Binder design against a Sulfolobales HAD family hydrolase

A tyrosine, its ring able to pack and its hydroxyl able to hydrogen bond, stands out on a mostly helical site of the target, a HAD family hydrolase from Sulfolobales. Around it lie leucines, other aromatics and several charged side chains. All structures and binding effects described here were inferred by computation, and none was measured.

Target sequence: MKYAVWIDGVILKIDLTDILYNIYKGTPITDIPITTETFEDWKELLNIRDEIYLLSPYDEKTTKEIVNKLELNFPFISNNGKTKPSKAPYEELFRRTNWDPLNVITIGSSPLDLLSARFYDSRIKVVCIERFRDCSRYSPYLISKDMSSLINSLRRLRKI

Starting minibinder, 79 residues: MSEEELYRFIRRARRILRMQFNEHPDLDDNAVDDLIIFFEDFFLDKADDLSEEQRQEFREFLEELKEELKQEVKERKNQ

In silico complex, binder last:
Amino acid sequence: MKYAVWIDGVILKIDLTDILYNIYKGTPITDIPITTETFEDWKELLNIRDEIYLLSPYDEKTTKEIVNKLELNFPFISNNGKTKPSKAPYEELFRRTNWDPLNVITIGSSPLDLLSARFYDSRIKVVCIERFRDCSRYSPYLISKDMSSLINSLRRLRKI
Amino acid sequence: MSEEELYRFIRRARRILRMQFNEHPDLDDNAVDDLIIFFEDFFLDKADDLSEEQRQEFREFLEELKEELKQEVKERKNQ
Repeated sequence: MKYAVWIDGVILKIDLTDILYNIYKGTPITDIPITTETFEDWKELLNIRDEIYLLSPYDEKTTKEIVNKLELNFPFISNNGKTKPSKAPYEELFRRTNWDPLNVITIGSSPLDLLSARFYDSRIKVVCIERFRDCSRYSPYLISKDMSSLINSLRRLRKI
Repeated sequence: MSEEELYRFIRRARRILRMQFNEHPDLDDNAVDDLIIFFEDFFLDKADDLSEEQRQEFREFLEELKEELKQEVKERKNQ
């Protein structure tokens, strides 16, 4: 399997849903809030041995600073003008990686993450970590309360 | 909310949803379903002054729009 992982709401302790959707609708918002505060269990992500690409709602400079501070040794897709719920992050991901959407699991915490992936290709397996929001209405591939439960579920399903 | 305010609320929602649909010309029926669910959650969650009758009117609007968009998806595939 190949893994596309959003940094916000999965690793970083921040819910950007309302702000990013307002930007997407054309509301003039110039600054997206930034944090480097992480969830206590985020490092359980490192139990994934398969390829990981990070997805970030932030521009390249900000994403690089965050990735460096957290010592994340993964490639990343940054915001180049459009981000979730637009399909643009997945367009760039698949263009760079040449991955098959049928072999991709994407990990997010927001309805925007699910919409973004499914606007690109509805066959992408979307996992939702319920850090901030209930994902159940969108019927994701998996719902987990935290990273430890997510990793356990992926092992049980033979995905990792 | 007054009847006129509800009309403007629905018209704004239709415009935004139409823009979002047009940006993604290759959506399938499942993606339309997700879009409508998100719209319902996003707009109704922030609209505290809607009566239950007005909330139901908005949901009926969304069901009608969902059917319109799915018909457009079908027409796009036939071109």

Substitutions always refer to the binder. Each design was made from, and compared with, the baseline: the best design up to that point.

1. H24T lowered predicted affinity. Binder H24, in the loop after helix 1, had packed against target K87 and F119. The threonine design could not be placed reliably on the target, so loss of the ring's packing is only a possible explanation.

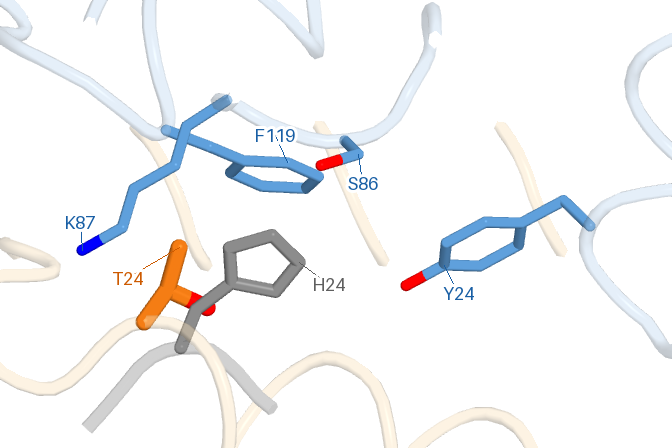
H24T near target Y24, K87 and F119, with the old side chain gray, the new one orange and target residues blue. Dashes in these pictures mark polar contacts in a single prediction; some don't hold up in repeat predictions, and the text doesn't count them.

2. D41S was predicted to bind more weakly. Binder D41, on helix 2, had formed a salt bridge with target R137 and a hydrogen bond with target Y138. Serine is shorter and uncharged, which may have mattered, although no dependable model of the complex emerged.

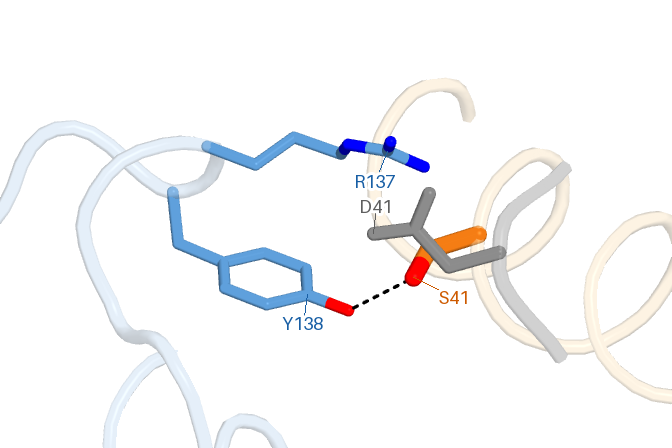
D41S beside target R137 and Y138.

3. With F43E, predicted affinity rose sharply. Binder F43, on helix 2, had only grazed target K25. Glutamate formed a salt bridge with that lysine, and both packed against and hydrogen bonded to target Y21, whose bond to binder Q20 disappeared. A carboxylate probably suited these polar partners better than a phenyl ring. This design became the baseline.

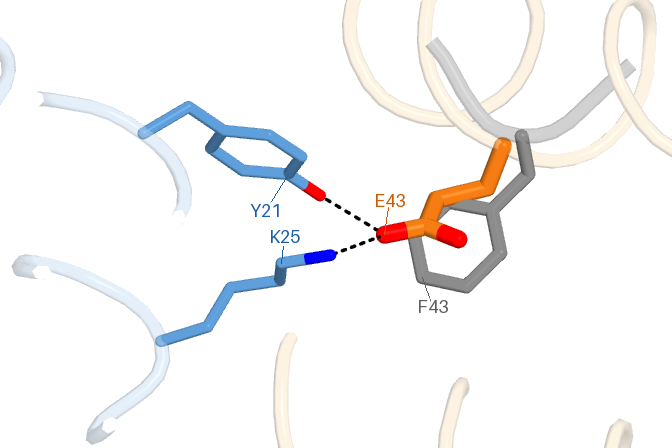
F43E with target Y21 and K25.

4. E43S was inferior by the score. The interactions of binder E43 with target Y21 and K25 vanished, and serine made no lasting contact. Binder Q20 regained its bond to that tyrosine, evidently without compensating. Polarity alone seemed insufficient without glutamate's reach and charge.

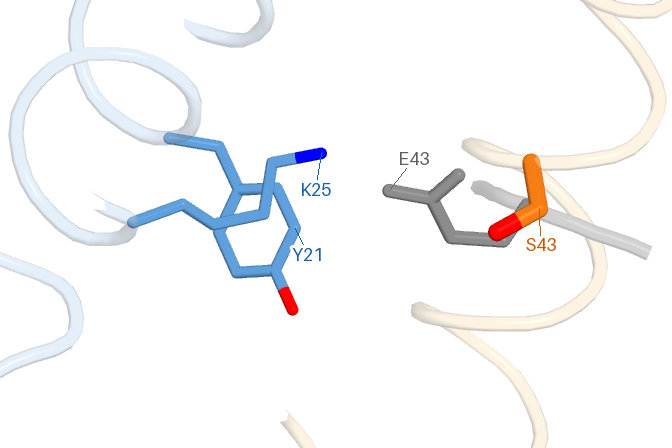
E43S with target Y21 and K25.

5. For I16V together with D41T, predicted affinity was much lower. Binder I16, on helix 1, had rested against target K25, while binder D41 had engaged target R137 and Y138. The new complex was too uncertain to interpret, and neither substitution could be blamed individually.

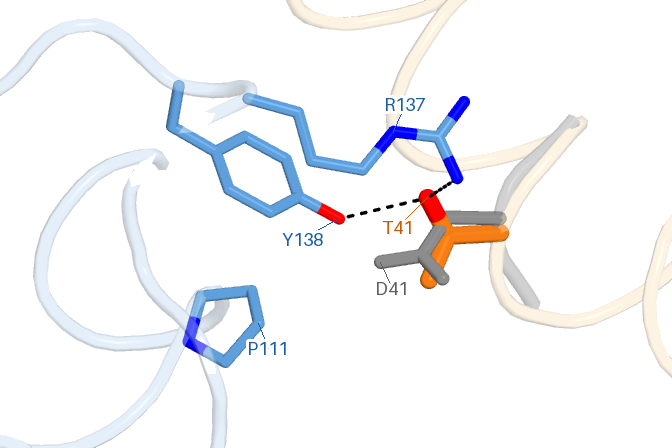
D41T near target P111, R137 and Y138.

6. D41E left predicted affinity about the same. Glutamate kept the packing on target R137 and the hydrogen bond to target Y138, but lost the salt bridge. The longer acid appeared tolerable in this setting, and the baseline retained aspartate.

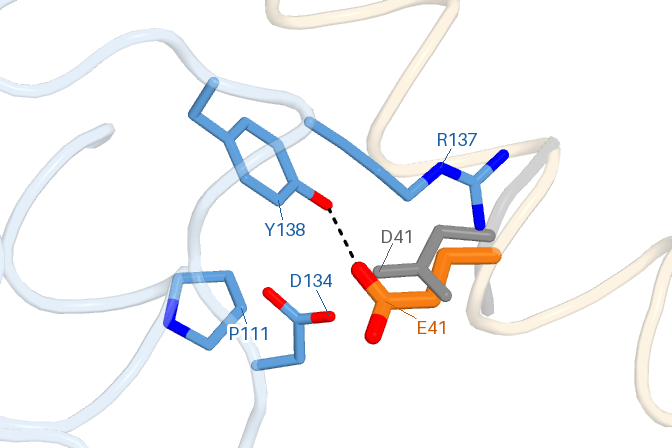
D41E among target P111, D134, R137 and Y138.

7. The design combining D34Q and I37A, both on helix 2, was predicted to bind far more tightly. Binder D34 had formed a salt bridge with target R118. Glutamine instead hydrogen bonded to that arginine and to the backbone of target P111, while packing against target L114, L115, R118 and Y138. A neutral amide plausibly fitted this partly nonpolar patch better than a charge. Binder A37, like the isoleucine before it, touched target R137 and Y138. Nearby, binder D26 and D28 gained contacts with target S122, and binder N30 with target S139. Both substitutions entered the baseline, their separate contributions unknown.

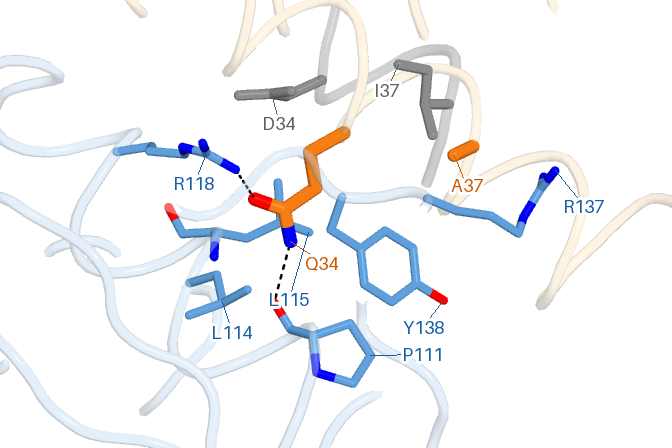
D34Q and I37A with target P111, L114, L115, R118, R137 and Y138.

8. When H24T was made on this baseline, predicted affinity fell steeply. Threonine still packed against target F119, as histidine had, but the recently gained contacts with target S122 and S139 were lost. Histidine may have helped position the binder's loop.

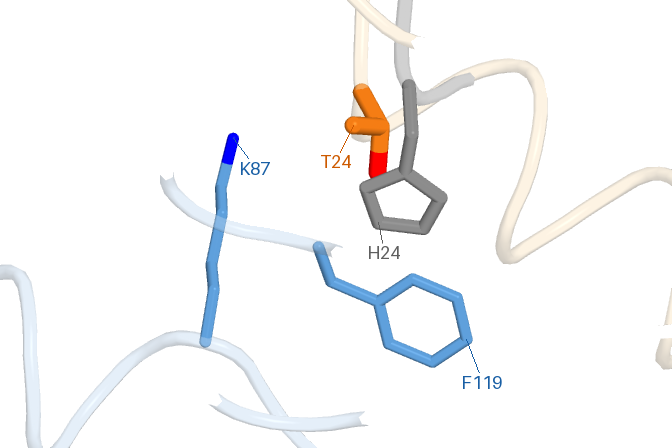
H24T beside target K87 and F119.

9. F42M was far inferior by the score. Binder F42, on helix 2, had lain against target T17, Y21, P111 and R133. Methionine kept T17 and Y21 but lost P111 and R133, and the contacts with target S122 and S139 also went. A broad, rigid ring probably covered this surface better than a flexible chain.

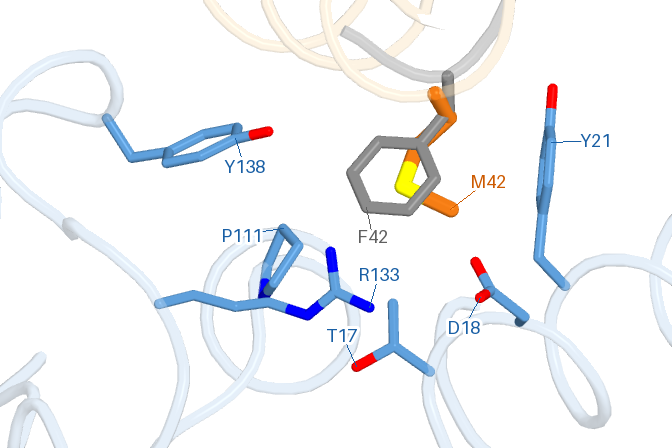
F42M among target T17, D18, Y21, P111, R133 and Y138.

10. K70L gave much lower predicted affinity. Neither side chain at this position on binder helix 3 made sustained contact with the target. Binder E43 stopped packing against target Y21, but the contacts did not account for so large a change.

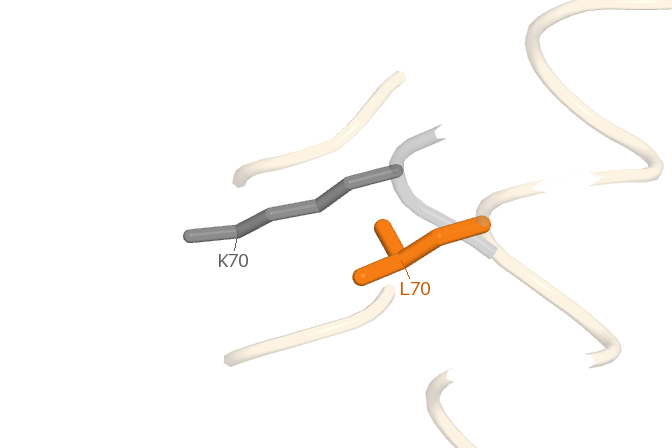
K70L, with no target residue close enough to draw.

11. With F9N, the binder was predicted to bind far more weakly. Position 9, on helix 1, had no persistent target contact before or after, yet the contacts with target S122 and S139 disappeared. Replacing a large hydrophobic residue with a small polar one may have disturbed the binder's own packing.

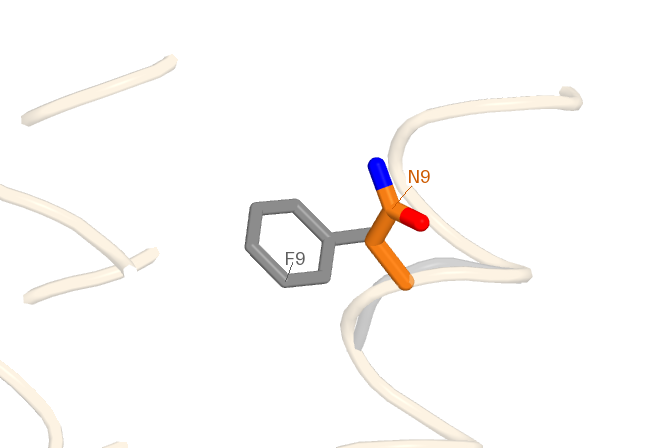
F9N, with the old binder laid onto the new pose and no target residue close enough to draw.

12. Predicted affinity fell greatly with R12N. Neither arginine nor asparagine at this helix 1 position held onto the target, but the contacts with target S122 and S139 were again lost. Asparagine favors helices less than arginine does, so an indirect structural effect was possible.

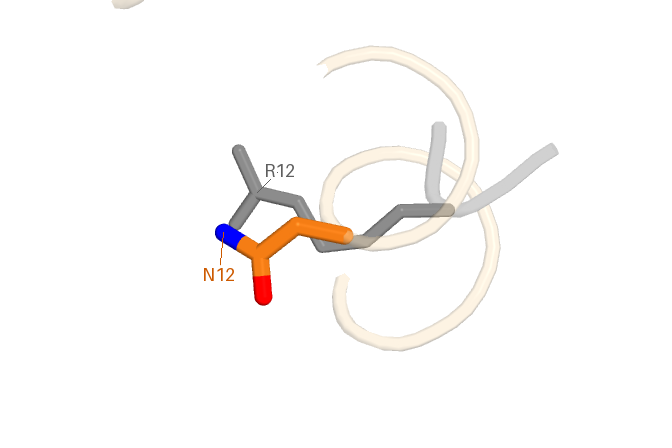
R12N, with no target residue close enough to draw.

13. D26S paired with E40Y was markedly inferior by the score. Binder D26, in the loop, had made a backbone-mediated hydrogen bond with target S122; serine merely brushed target Y120 and S122. On helix 2, binder E40 had formed a salt bridge with target R137, which tyrosine scarcely reached. Either loss could have contributed.

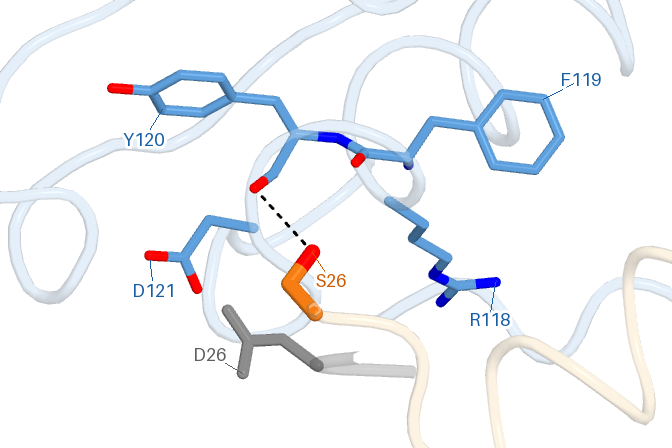
D26S near target R118, F119, Y120 and D121.

14. H24V made predicted affinity much lower. Binder H24 had packed against target F119, and the valine design yielded no trustworthy binding arrangement. Valine and threonine both branch close to the backbone and lack a ring, features that may suit this loop poorly.

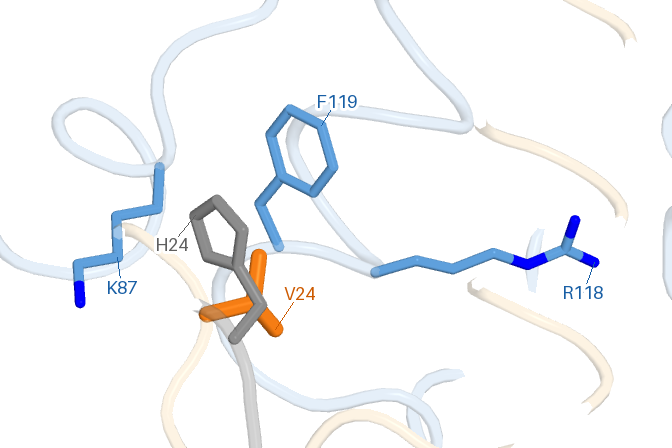
H24V near target K87, R118 and F119.

15. D41E, made on the current baseline, was predicted to bind much more weakly. As in design 6, glutamate kept the hydrogen bond to target Y138 and packed on target R137 without a salt bridge. This time the contacts with target S122 and S139 were also lost. The fit reached with binder Q34 and A37 may have left less room for a longer acid.

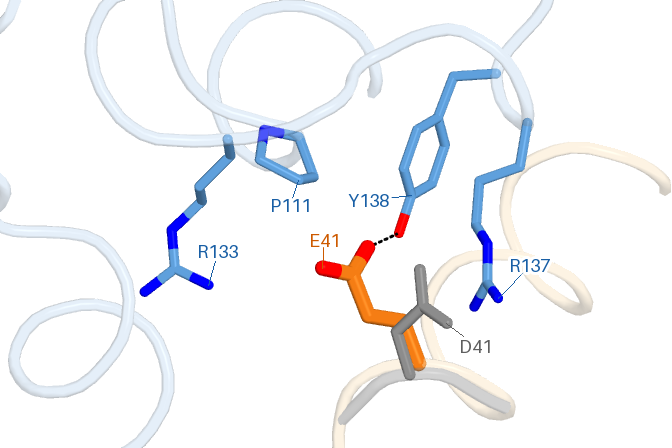
D41E among target P111, R133, R137 and Y138.

16. Under D41Y, predicted affinity fell a long way. The aspartate's bonds to target R137 and Y138 gave way to glancing contacts with target D18, R133 and R137. Binder D45 picked up a salt bridge to that last arginine, but binder F42 and E43 both lost packing, suggesting that the bulky ring disturbed its neighbors.

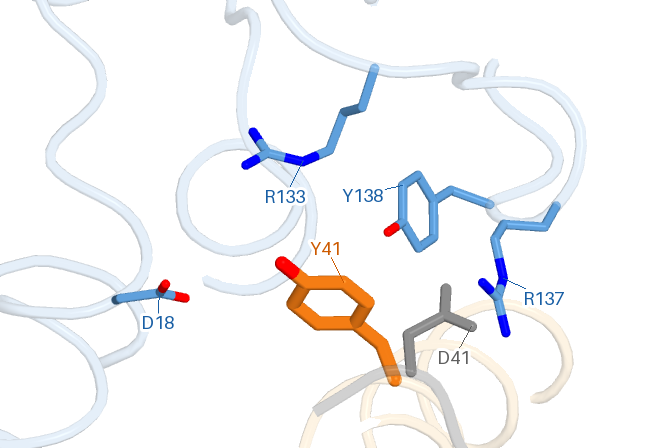
D41Y among target D18, R133, R137 and Y138.

17. R12N combined with D41E was far inferior by the score. Binder position 12 remained without a steady partner, and glutamate again bonded to target Y138 without a salt bridge to target R137. Each substitution had been unfavorable alone on this baseline, and pairing them brought no rescue.

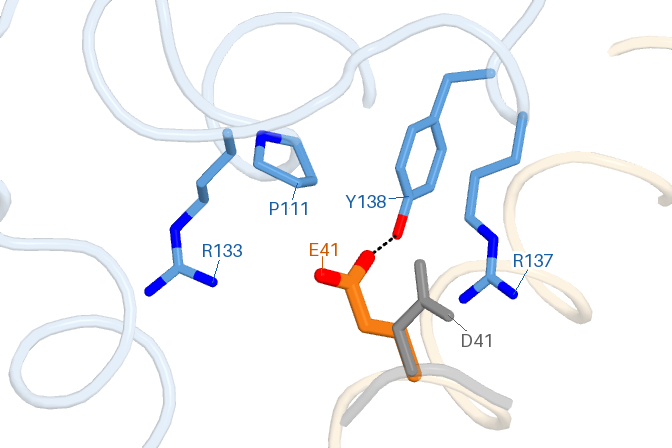
D41E beside target P111, R133, R137 and Y138.

Design 7 was the best overall. It carried F43E, D34Q and I37A, had a confidently modelled interface, and was predicted to bind far more tightly than the starting binder.

Final sequence: MSEEELYRFIRRARRILRMQFNEHPDLDDNAVDQLIAFFEDFELDKADDLSEEQRQEFREFLEELKEELKQEVKERKNQ

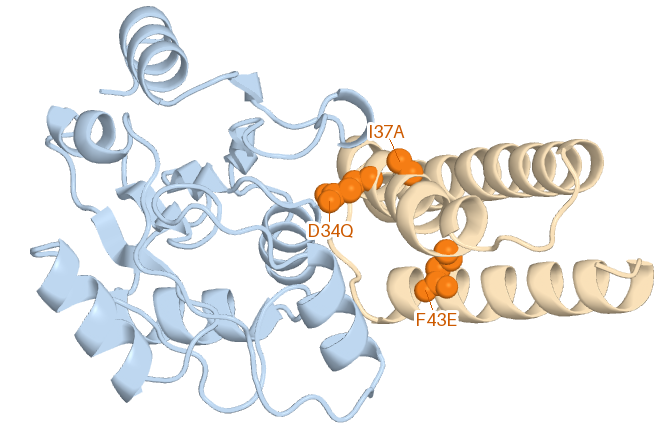
The final complex, with the target pale blue, the binder pale orange and side chains that differ from the start as orange spheres.

The predictions favored an interface carried mainly by binder helix 2. They preferred glutamate at 43 to reach target Y21 and K25, phenylalanine at 42 to cover target T17, Y21, P111 and R133, and aspartate at 41 to link target R137 and Y138. Glutamine at 34, reaching target P111 and R118, and a small alanine at 37 were favored as a pair. In the loop, histidine at 24 was preferred against target F119. Binder F38 on the target's hydrophobic patch and the salt bridges from binder E40 to target R137 and binder K46 to target D18 also featured, though none was tested alone.

The predictions argued against threonine or valine at binder position 24, methionine at 42, serine at 43, and shrinking or enlarging the acid at 41. They also favored keeping binder F9, R12 and K70, although these made no steady contact with the target in the final model.